Mutational analysis of a minibinder against a DUF4154 domain-containing protein

The target is a DUF4154 domain-containing protein from Pseudomonadota.

Target sequence: MNFIGMRRLALTLFLLAAQVFHGQTATAQNMPSEQSVRAAMVFNFLKFTEFPPESIANTEQIRLCMAVGDSRQEEALAALSGRKVWGRELAVVHLAGRGDDCHVLYVDLRQRWNAAEERRTFLRTLTISAYPGFARDGGMIEIALREDGARFDINLAEGRRAGFRFSPQLLRLARHVYE

Starting binder sequence: MDPWEGEQAKRDLVEFFVVRLVPAINHASEQENVEEILKKVLRKVIKEMKELGVDFTEDADDAAENFVKKAAENPNEAYELAFELLGELLEESK

Here is the predicted structure of the unmutated complex.
């Protein structure tokens, strides 16, 4: 490896990180917010989670539906629109009703989550939240921001039931995996 | 074919590690013991990457120490420095 090759890789990774954080750089005035970190975590989960083939086979977009009340979190998630994952463009939208066609559902609060109801409505939907206990409550991926890093739990049983496959790397890095 | 193998998968993994580090870097930048916290955080990252099978060169510990010194001198740039270091270490891995 030479210095030119190393510089190009480092620059590429920096540009990718900037895109994930919506162009933010890590300065005292521009340190990424918790909302931005959660959004970046969501995007990264999508890269490490394979969707059921039948759910995305004939679609040009992956629809990420938000059930979120905080406008800062809403903006951070909406900034993911237009990015590519699994050869499809992300379309971030507000959850309008239970008939929506969502590949991914992000909820912000426990009050917006009812596992039994959501299982009946969103059979092939990847569910993500940062509310504590989400994974135990039948959600698939729970984000937990801590002083020593961003952690996450995976409900593997629920993900498999809905036809998702999580990468071995993602499972090894999880704080807890519910089997 | 496993979608999580190859050069793009390496880049995705580095990005994921950087994203996961952000709360720790933010916390460190607010503390007086920035260097001690950054050393701890980076050692954890290198250990996790090794556990995932990333084969670093023998100089990874030296590179981590150099990062900590630079980041402690410029705490506001610690995020970018960590990103560059991890990218370089991963590029040199087998």
């Amino acid at each position: 490896m030479n210095f030119i090759g190393m510089r190009r890789l480092a620059l590429t990774l920096f540009l990718l990180a900037a895109q994930v954080f919506h162009g933010q750089t890590a300065t005292a005035q521009n340190m990424p917010s918790e909302q931005s970190v959660r959004a970046a975590m969501v995007f990264n989960f999508l890269k490490f989670t394979e969707f059921p083939p039948e759910s995305i086979a004939n679609t040009e977009q992956i629809r990420l539906c938000m059930a979120v009340g905080d406008s800062r979190q809403e903006e951070a998630l909406a900034a993911l629109s237009g990015r590519k994952v699994w050869g499809r463009e992300l379309a971030v939208v507000h959850l309008a009703g239970r008939g929506d066609d969502c590949h991914v559902l992000y909820v912000d609060l426990r009050q917006r989550w009812n596992a039994a109801e959501e299982r009946r409505t969103f059979l092939r939907t990847l569910t993500i939240s940062a509310y504590p206990g989400f994974a135990r409550d039948g959600g698939m991926i729970e984000i937990a921001l801590r002083e020593d890093g961003a952690r996450f739990d995976i409900n593997l049983a629920e993900g498999r039931r809905a036809g998702f496959r999580f990468s071995p790397q993602l499972l090894r890095l999880a704080r807890h995996v519910y089997e | 074919m496993d979608p999580w193998e190859g050069e793009q998968a390496k880049r995705d993994l580095v990005e994921f590690f950087v994203v996961r580090l952000v709360p720790a870097i933010n916390h460190a930048s607010e503390q007086e013991n920035v260097e001690e916290i950054l050393k701890k955080v980076l050692r954890k990252v290198i250990k996790e990457m090794k556990e995932l099978g990333v084969d670093f060169t023998e100089d990874a510990d030296d590179a981590a120490e150099n990062f900590v010194k630079k980041a402690a001198e410029n705490p506001n740039e610690a995020y970018e420095l960590a990103f560059e270091l991890l990218g370089e270490l991963l590029e040199e891995s087998k």

All structures and outcomes described here come from computational prediction, not from measurement.

1. The binder receives Asn76Ala, in a loop without stable target contact, and Glu80Ala, where helix 4 meets target Phe14. Predicted binding is essentially unchanged, and the starting design remains the parent sequence. Ala76 grazes target Met31 and Ala80 still meets Phe14, so that contact apparently needs no carboxylate.

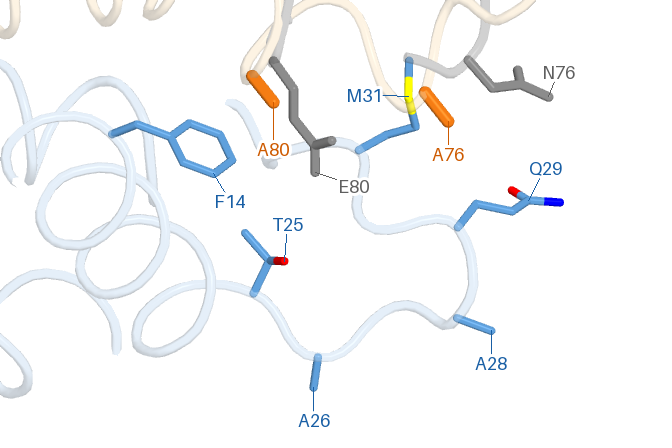
Asn76Ala and Glu80Ala near target Phe14 and Met31, with old side chains in gray, new ones in orange and target residues in blue. Only one of the repeated predictions is pictured each time, with dashes for its possible hydrogen bonds; some don't hold up in repeat predictions, and the text doesn't count them.

2. Glu15Asp shortens a helix 1 residue salt-bridged to target Lys47, and Glu91Val replaces one that brushes target Leu9. The variant scores level with the parent sequence and is not kept. Asp15 loses the bridge and Val91 makes no lasting contact, while binder Leu13 gains target Phe48. The bridge seems dispensable, or its loss is offset.

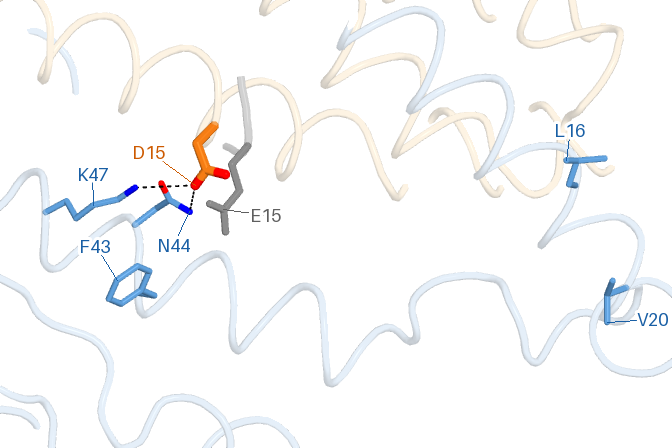
Glu15Asp near target Asn44 and Lys47.

3. Arg20Asn, Ala24Thr and Phe83Arg alter residues resting on target Met41 and Ala150, on Asp148, and on Leu13, Phe14 and Ala17, respectively. The modelled interface deteriorates, and the mutations are dropped. In a shifted pose, Thr24 hydrogen-bonds to the target backbone, but Arg83 disengages and binder Asn20 and Phe16 both lack contact with target Met41. Lost nonpolar packing may outweigh the new bonds.

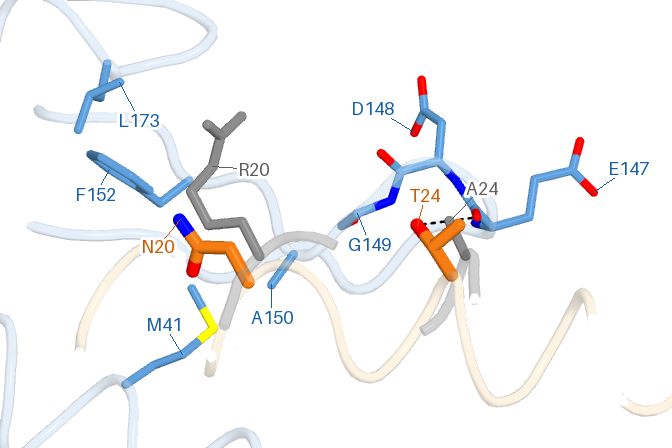
Arg20Asn and Ala24Thr near target Met41 and Glu147 to Ala150.

4. Phe16Glu changes a helix 1 residue nestled among target Met41, Asn44, Phe45, Phe48, Phe152, Leu170 and Leu173. It comes with Arg20Asn, beside target Met41 and Ala150, and Glu48Val, beside target Leu173. This variant is predicted to bind far more weakly and is discarded. No reliable binding geometry emerges. Placing a charge in a hydrophobic pocket is a plausible cause, although Phe16Glu is not tested alone.

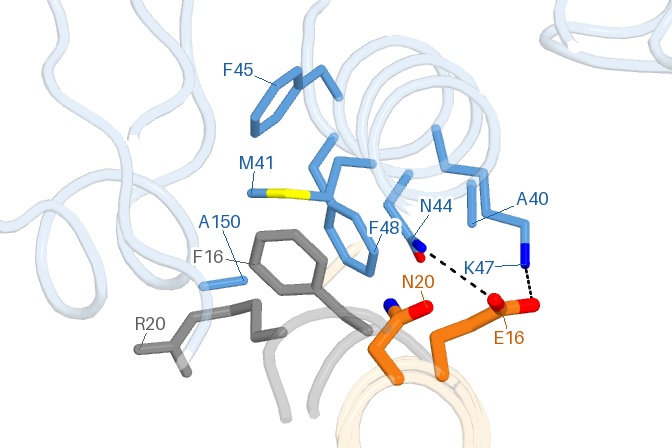
Phe16Glu and Arg20Asn with target Met41, Phe45, Phe48 and Ala150.

5. Pro75Thr, in a loop, and Glu77Gly, in helix 4, replace residues with no persistent target contact. Together they are predicted to strengthen binding, and the variant becomes the parent sequence. Neither new residue engages the target, but the binder repositions and its Leu13 settles against target Phe48 and Gln169. The benefit may be indirect, perhaps through altered backbone flexibility.

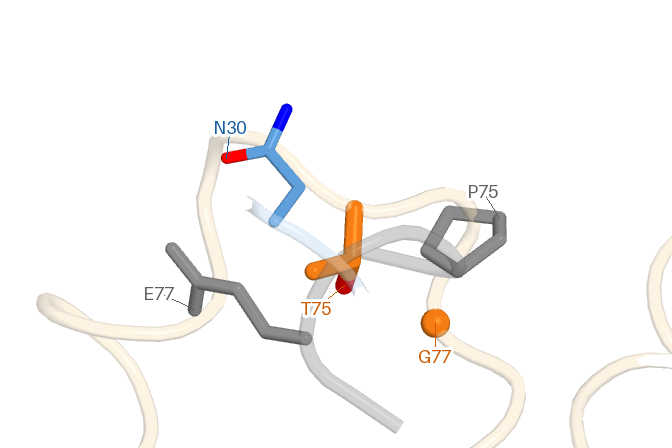
Pro75Thr and Glu77Gly near target Asn30, with the old binder superposed on the new pose.

6. In helix 3, Glu65Tyr replaces a salt-bridge partner of target Arg7, and Val68Ile enlarges a residue touching target Phe14. The prediction hardly moves, so the parent sequence stands. Ile68 keeps its contact and Tyr65 has no stable partner, suggesting that this bridge contributes little.

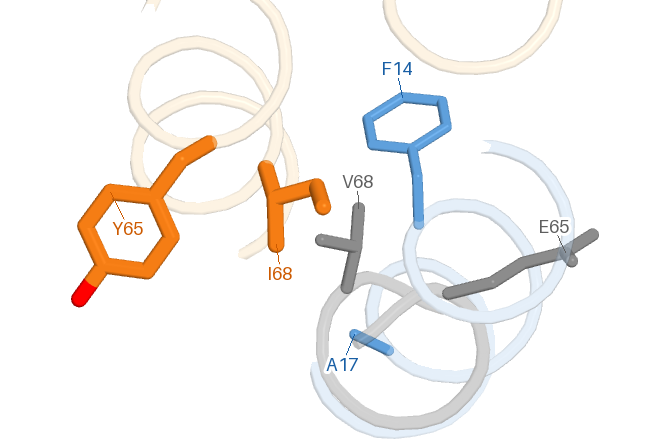
Val68Ile and Glu65Tyr, superposed on the old residues, with target Phe14 and Ala17.

7. Phe17Arg and Leu52Lys put positive charges at positions packed against target Leu173, with Leu52 also reaching target Gln169 and Arg172. Arg20Phe accompanies them beside target Met41 and Ala150. The variant scores far below the parent sequence and is set aside. As the pose shifts, Phe20 adds target Phe152 and Lys52 hydrogen-bonds to the target backbone, but binder positions 16, 17 and 48 all lose Leu173. Disturbed packing around that leucine may explain the decline, though no single mutation can be blamed.

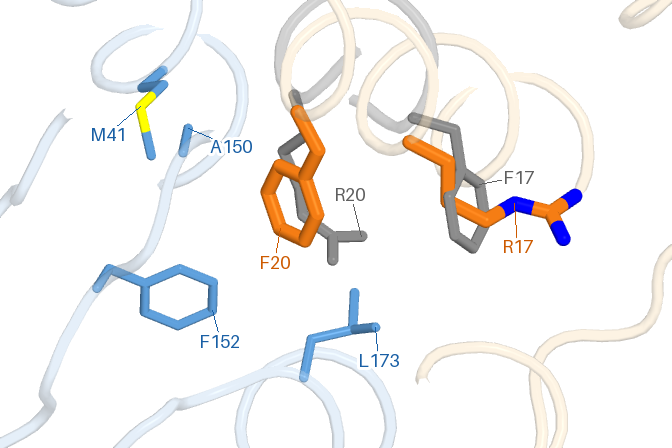
Arg20Phe and Phe17Arg near target Met41, Phe152 and Leu173.

8. Leu13Met, Val22Met and Phe56Leu exchange residues lying against target Phe48 and Gln169, against Phe21, Pro32 and Val37, and against Leu9 and Leu13, respectively. Computed binding is similar, and none is retained. The binder moves, with Met13 and Arg20 reaching target Leu173 as Phe17 leaves it. Met22 loses target Phe21 and Leu56 disengages, so gains and losses may cancel.

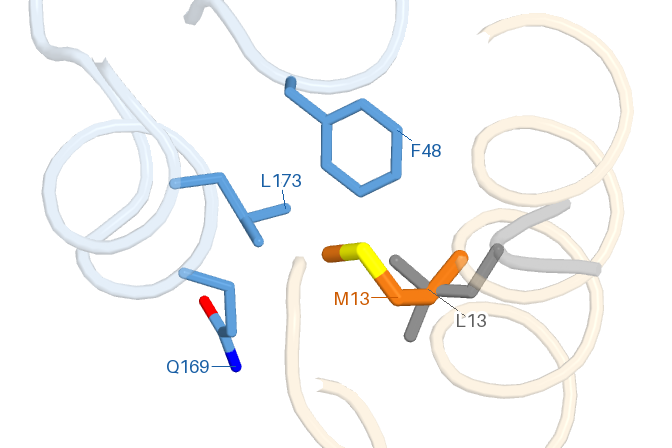
Leu13Met near target Phe48, Gln169 and Leu173.

9. Val68Lys replaces the helix 3 contact with target Phe14, while Glu84Lys and Leu90Trp alter helix 4 residues that skim target Met6 and Leu9. The modelled interface improves, and all three mutations enter the parent sequence. None of the new side chains touches the target consistently, so the contacts do not explain the gain.

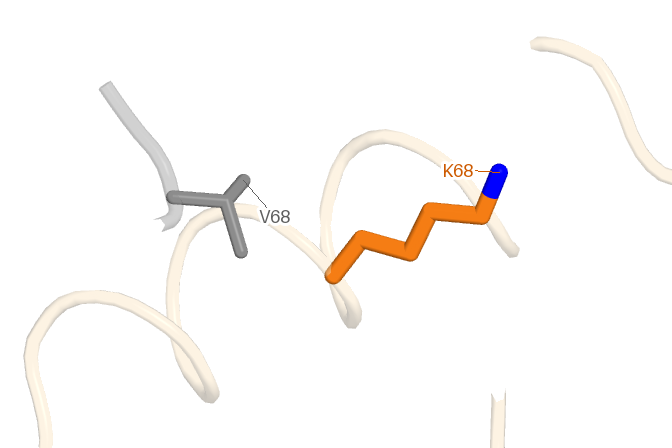
Val68Lys after superposition, with no target residue near enough to draw.

10. Ala9Ser changes a residue at the edge of target Phe48, and Glu48Ser shortens one resting on target Leu173. Expected binding stays about the same, and neither is adopted. In a shifted pose, Ser9 grazes target Phe48 and Gln169, and Ser48 only brushes Leu173. A long side chain at binder position 48 appears unnecessary.

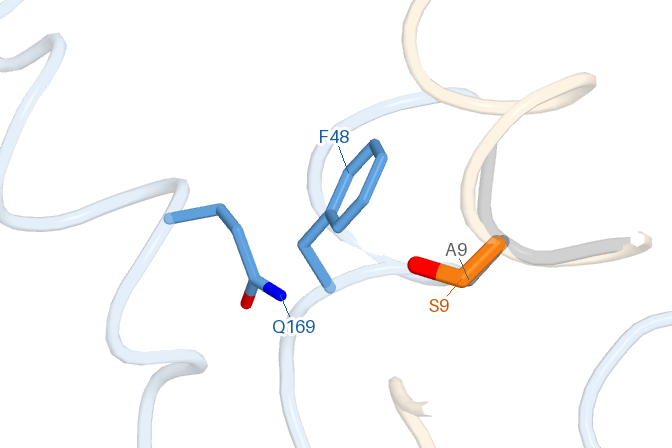
Ala9Ser after superposition, near target Phe48 and Gln169.

11. Asp12Gln neutralizes a residue that salt-bridges to target Lys47 and touches Phe48. It is combined with Leu13Ile, against target Phe48 and Gln169, and Glu51Gln, in marginal contact with target Arg172. The variant scores on a par with the parent sequence, which stays. Gln12 keeps only Phe48, and the other two hold their contacts. This bridge also seems expendable, perhaps because binder Glu15 still pairs with the lysine.

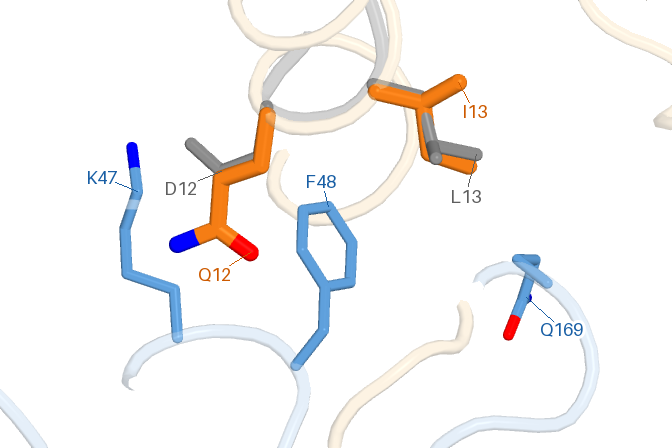
Asp12Gln and Leu13Ile after superposition, near target Lys47, Phe48 and Gln169.

12. Arg20Met replaces a residue that lies on target Met41 and hydrogen-bonds to Ala150, and Asn74Glu alters a loop contact with target Asn30. Predicted affinity is little affected, and the pair is not kept. Met20 preserves the packing and the bond between backbones but loses the side-chain hydrogen bond, while Glu74 makes only glancing contacts. Arginine's aliphatic stem may matter more here than its charge.

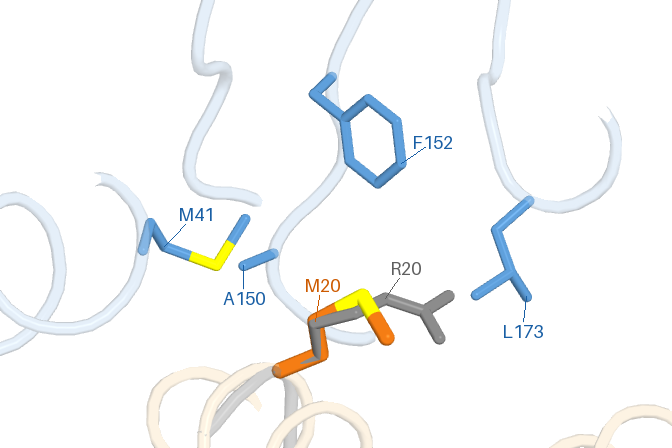
Arg20Met near target Met41, Ala150 and Phe152.

13. Lys70Tyr and Glu80Ala affect helix 3 and helix 4 residues that lack stable target contacts in the current parent sequence. The modelled interface is neither better nor worse, and both mutations are left behind. Tyr70 just reaches target Pro32 and Ala80 stays unengaged, probably adding too little to matter.

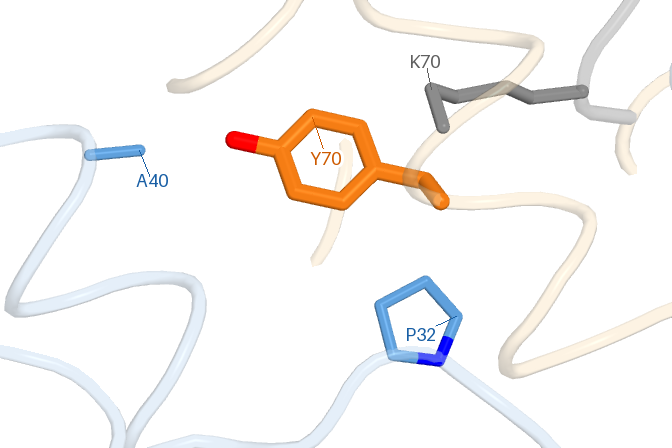
Lys70Tyr after superposition, with target Pro32 and Ala40.

14. Pro3Ala changes a loop residue lying on target Trp86, and Glu30Pro changes a helix 1 residue outside the interface. No clear difference in binding is predicted, so the parent sequence is retained. Ala3 still meets Trp86, suggesting that the proline ring is not required, and Pro30 remains without a partner.

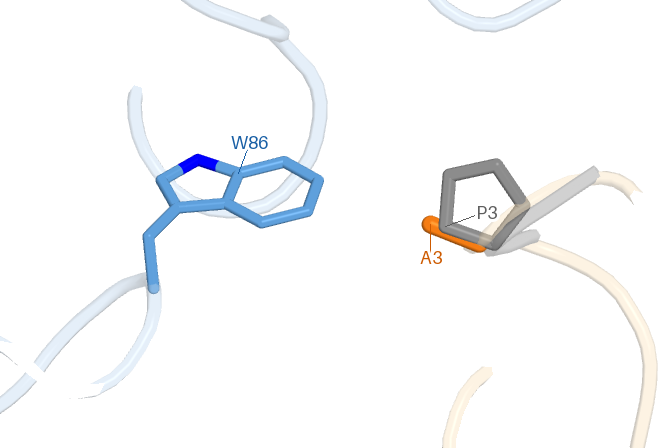
Pro3Ala after superposition, beside target Trp86.

15. Arg20His, beside target Met41 and Ala150, joins two helix 2 mutations: Val41Asn, against target Asp148, and Leu52Asn, against target Gln169, Arg172 and Leu173. The combination is predicted to weaken binding and is rejected. The pose changes, with His20 turning to target Gly149 and Arg151 and binder Phe16 and Val19 losing target Met41. Asn41 keeps its contact, but Asn52 trades its packing for a hydrogen bond to Arg172. Polar contacts again appear to be poor substitutes for hydrophobic ones.

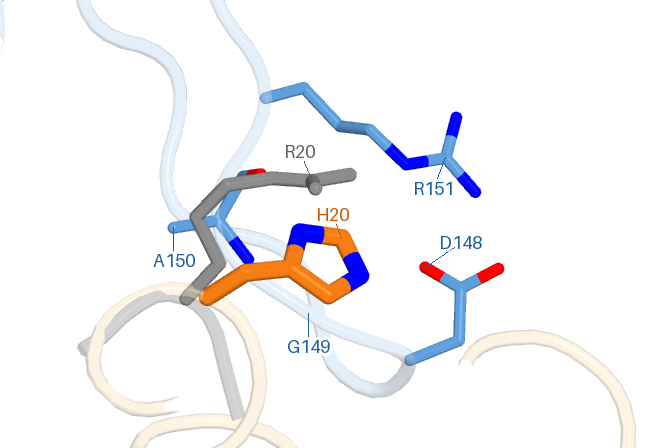
Arg20His after superposition, near target Asp148 to Arg151.

16. Phe16Leu shrinks the side chain in the target's hydrophobic pocket, and Ser29Ala alters a light contact with target Met31. The variant scores about the same as the parent sequence and is not adopted. Leu16 retains only target Met41 and Phe48, while Ala29 still grazes Met31. Taken with variant 4, this suggests that nonpolar character matters more at position 16 than an aromatic ring.

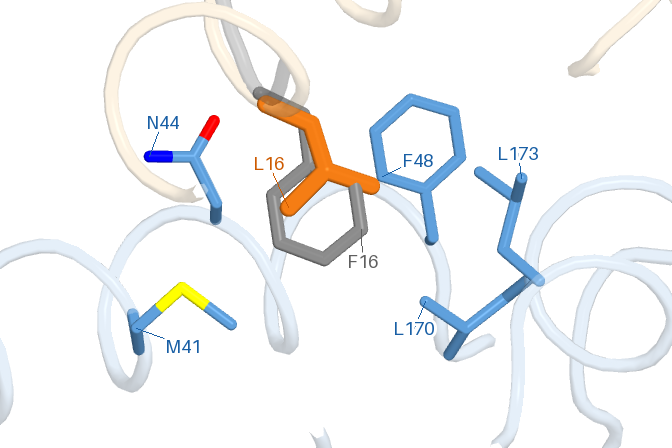
Phe16Leu after superposition, among target Met41, Phe48, Leu170 and Leu173.

The best design overall is variant 9, which carries Val68Lys, Pro75Thr, Glu77Gly, Glu84Lys and Leu90Trp. It is predicted to bind more tightly than the starting design, and its interface is modelled with confidence.

Final binder sequence: MDPWEGEQAKRDLVEFFVVRLVPAINHASEQENVEEILKKVLRKVIKEMKELGVDFTEDADDAAENFKKKAAENTNGAYELAFKLLGELWEESK

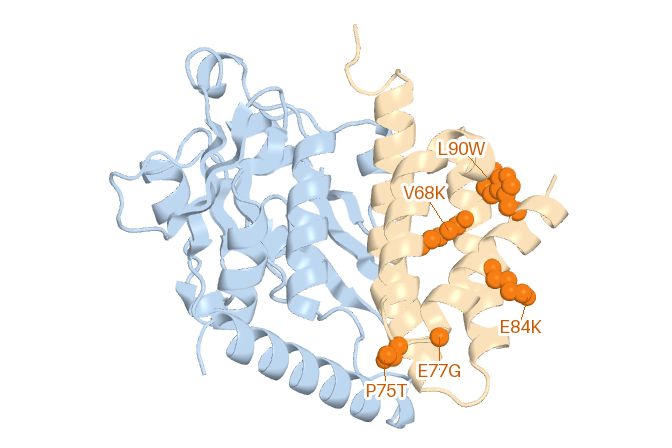
The final complex, with the target in pale blue, the binder in pale orange and side chains that differ from the start as orange spheres.

The predictions favor a binder whose helix 1 covers the target's hydrophobic surface around Met41, Phe48 and Leu173. On the binder, this means Phe or Leu at position 16, nonpolar neighbors at 13, 17, 19 and 22, and support from Leu52 in helix 2. Position 20 suits a long, flexible side chain such as Arg or Met, which reaches target Met41 while the backbone bonds to target Ala150. Binder Trp4, lodged among target Phe48, Trp86 and Arg165 to Pro168, and binder Pro23, Asn26 and His27 also form part of the interface, but their importance is untested.

Individual salt bridges appear optional, and the predicted gains come from groups of mutations whose new side chains make no stable target contact. The changes to avoid, each seen only in combination with others, are charge at binder positions 16 or 17, Lys or Asn at 52, and substitutions that draw helix 1 away from target Met41.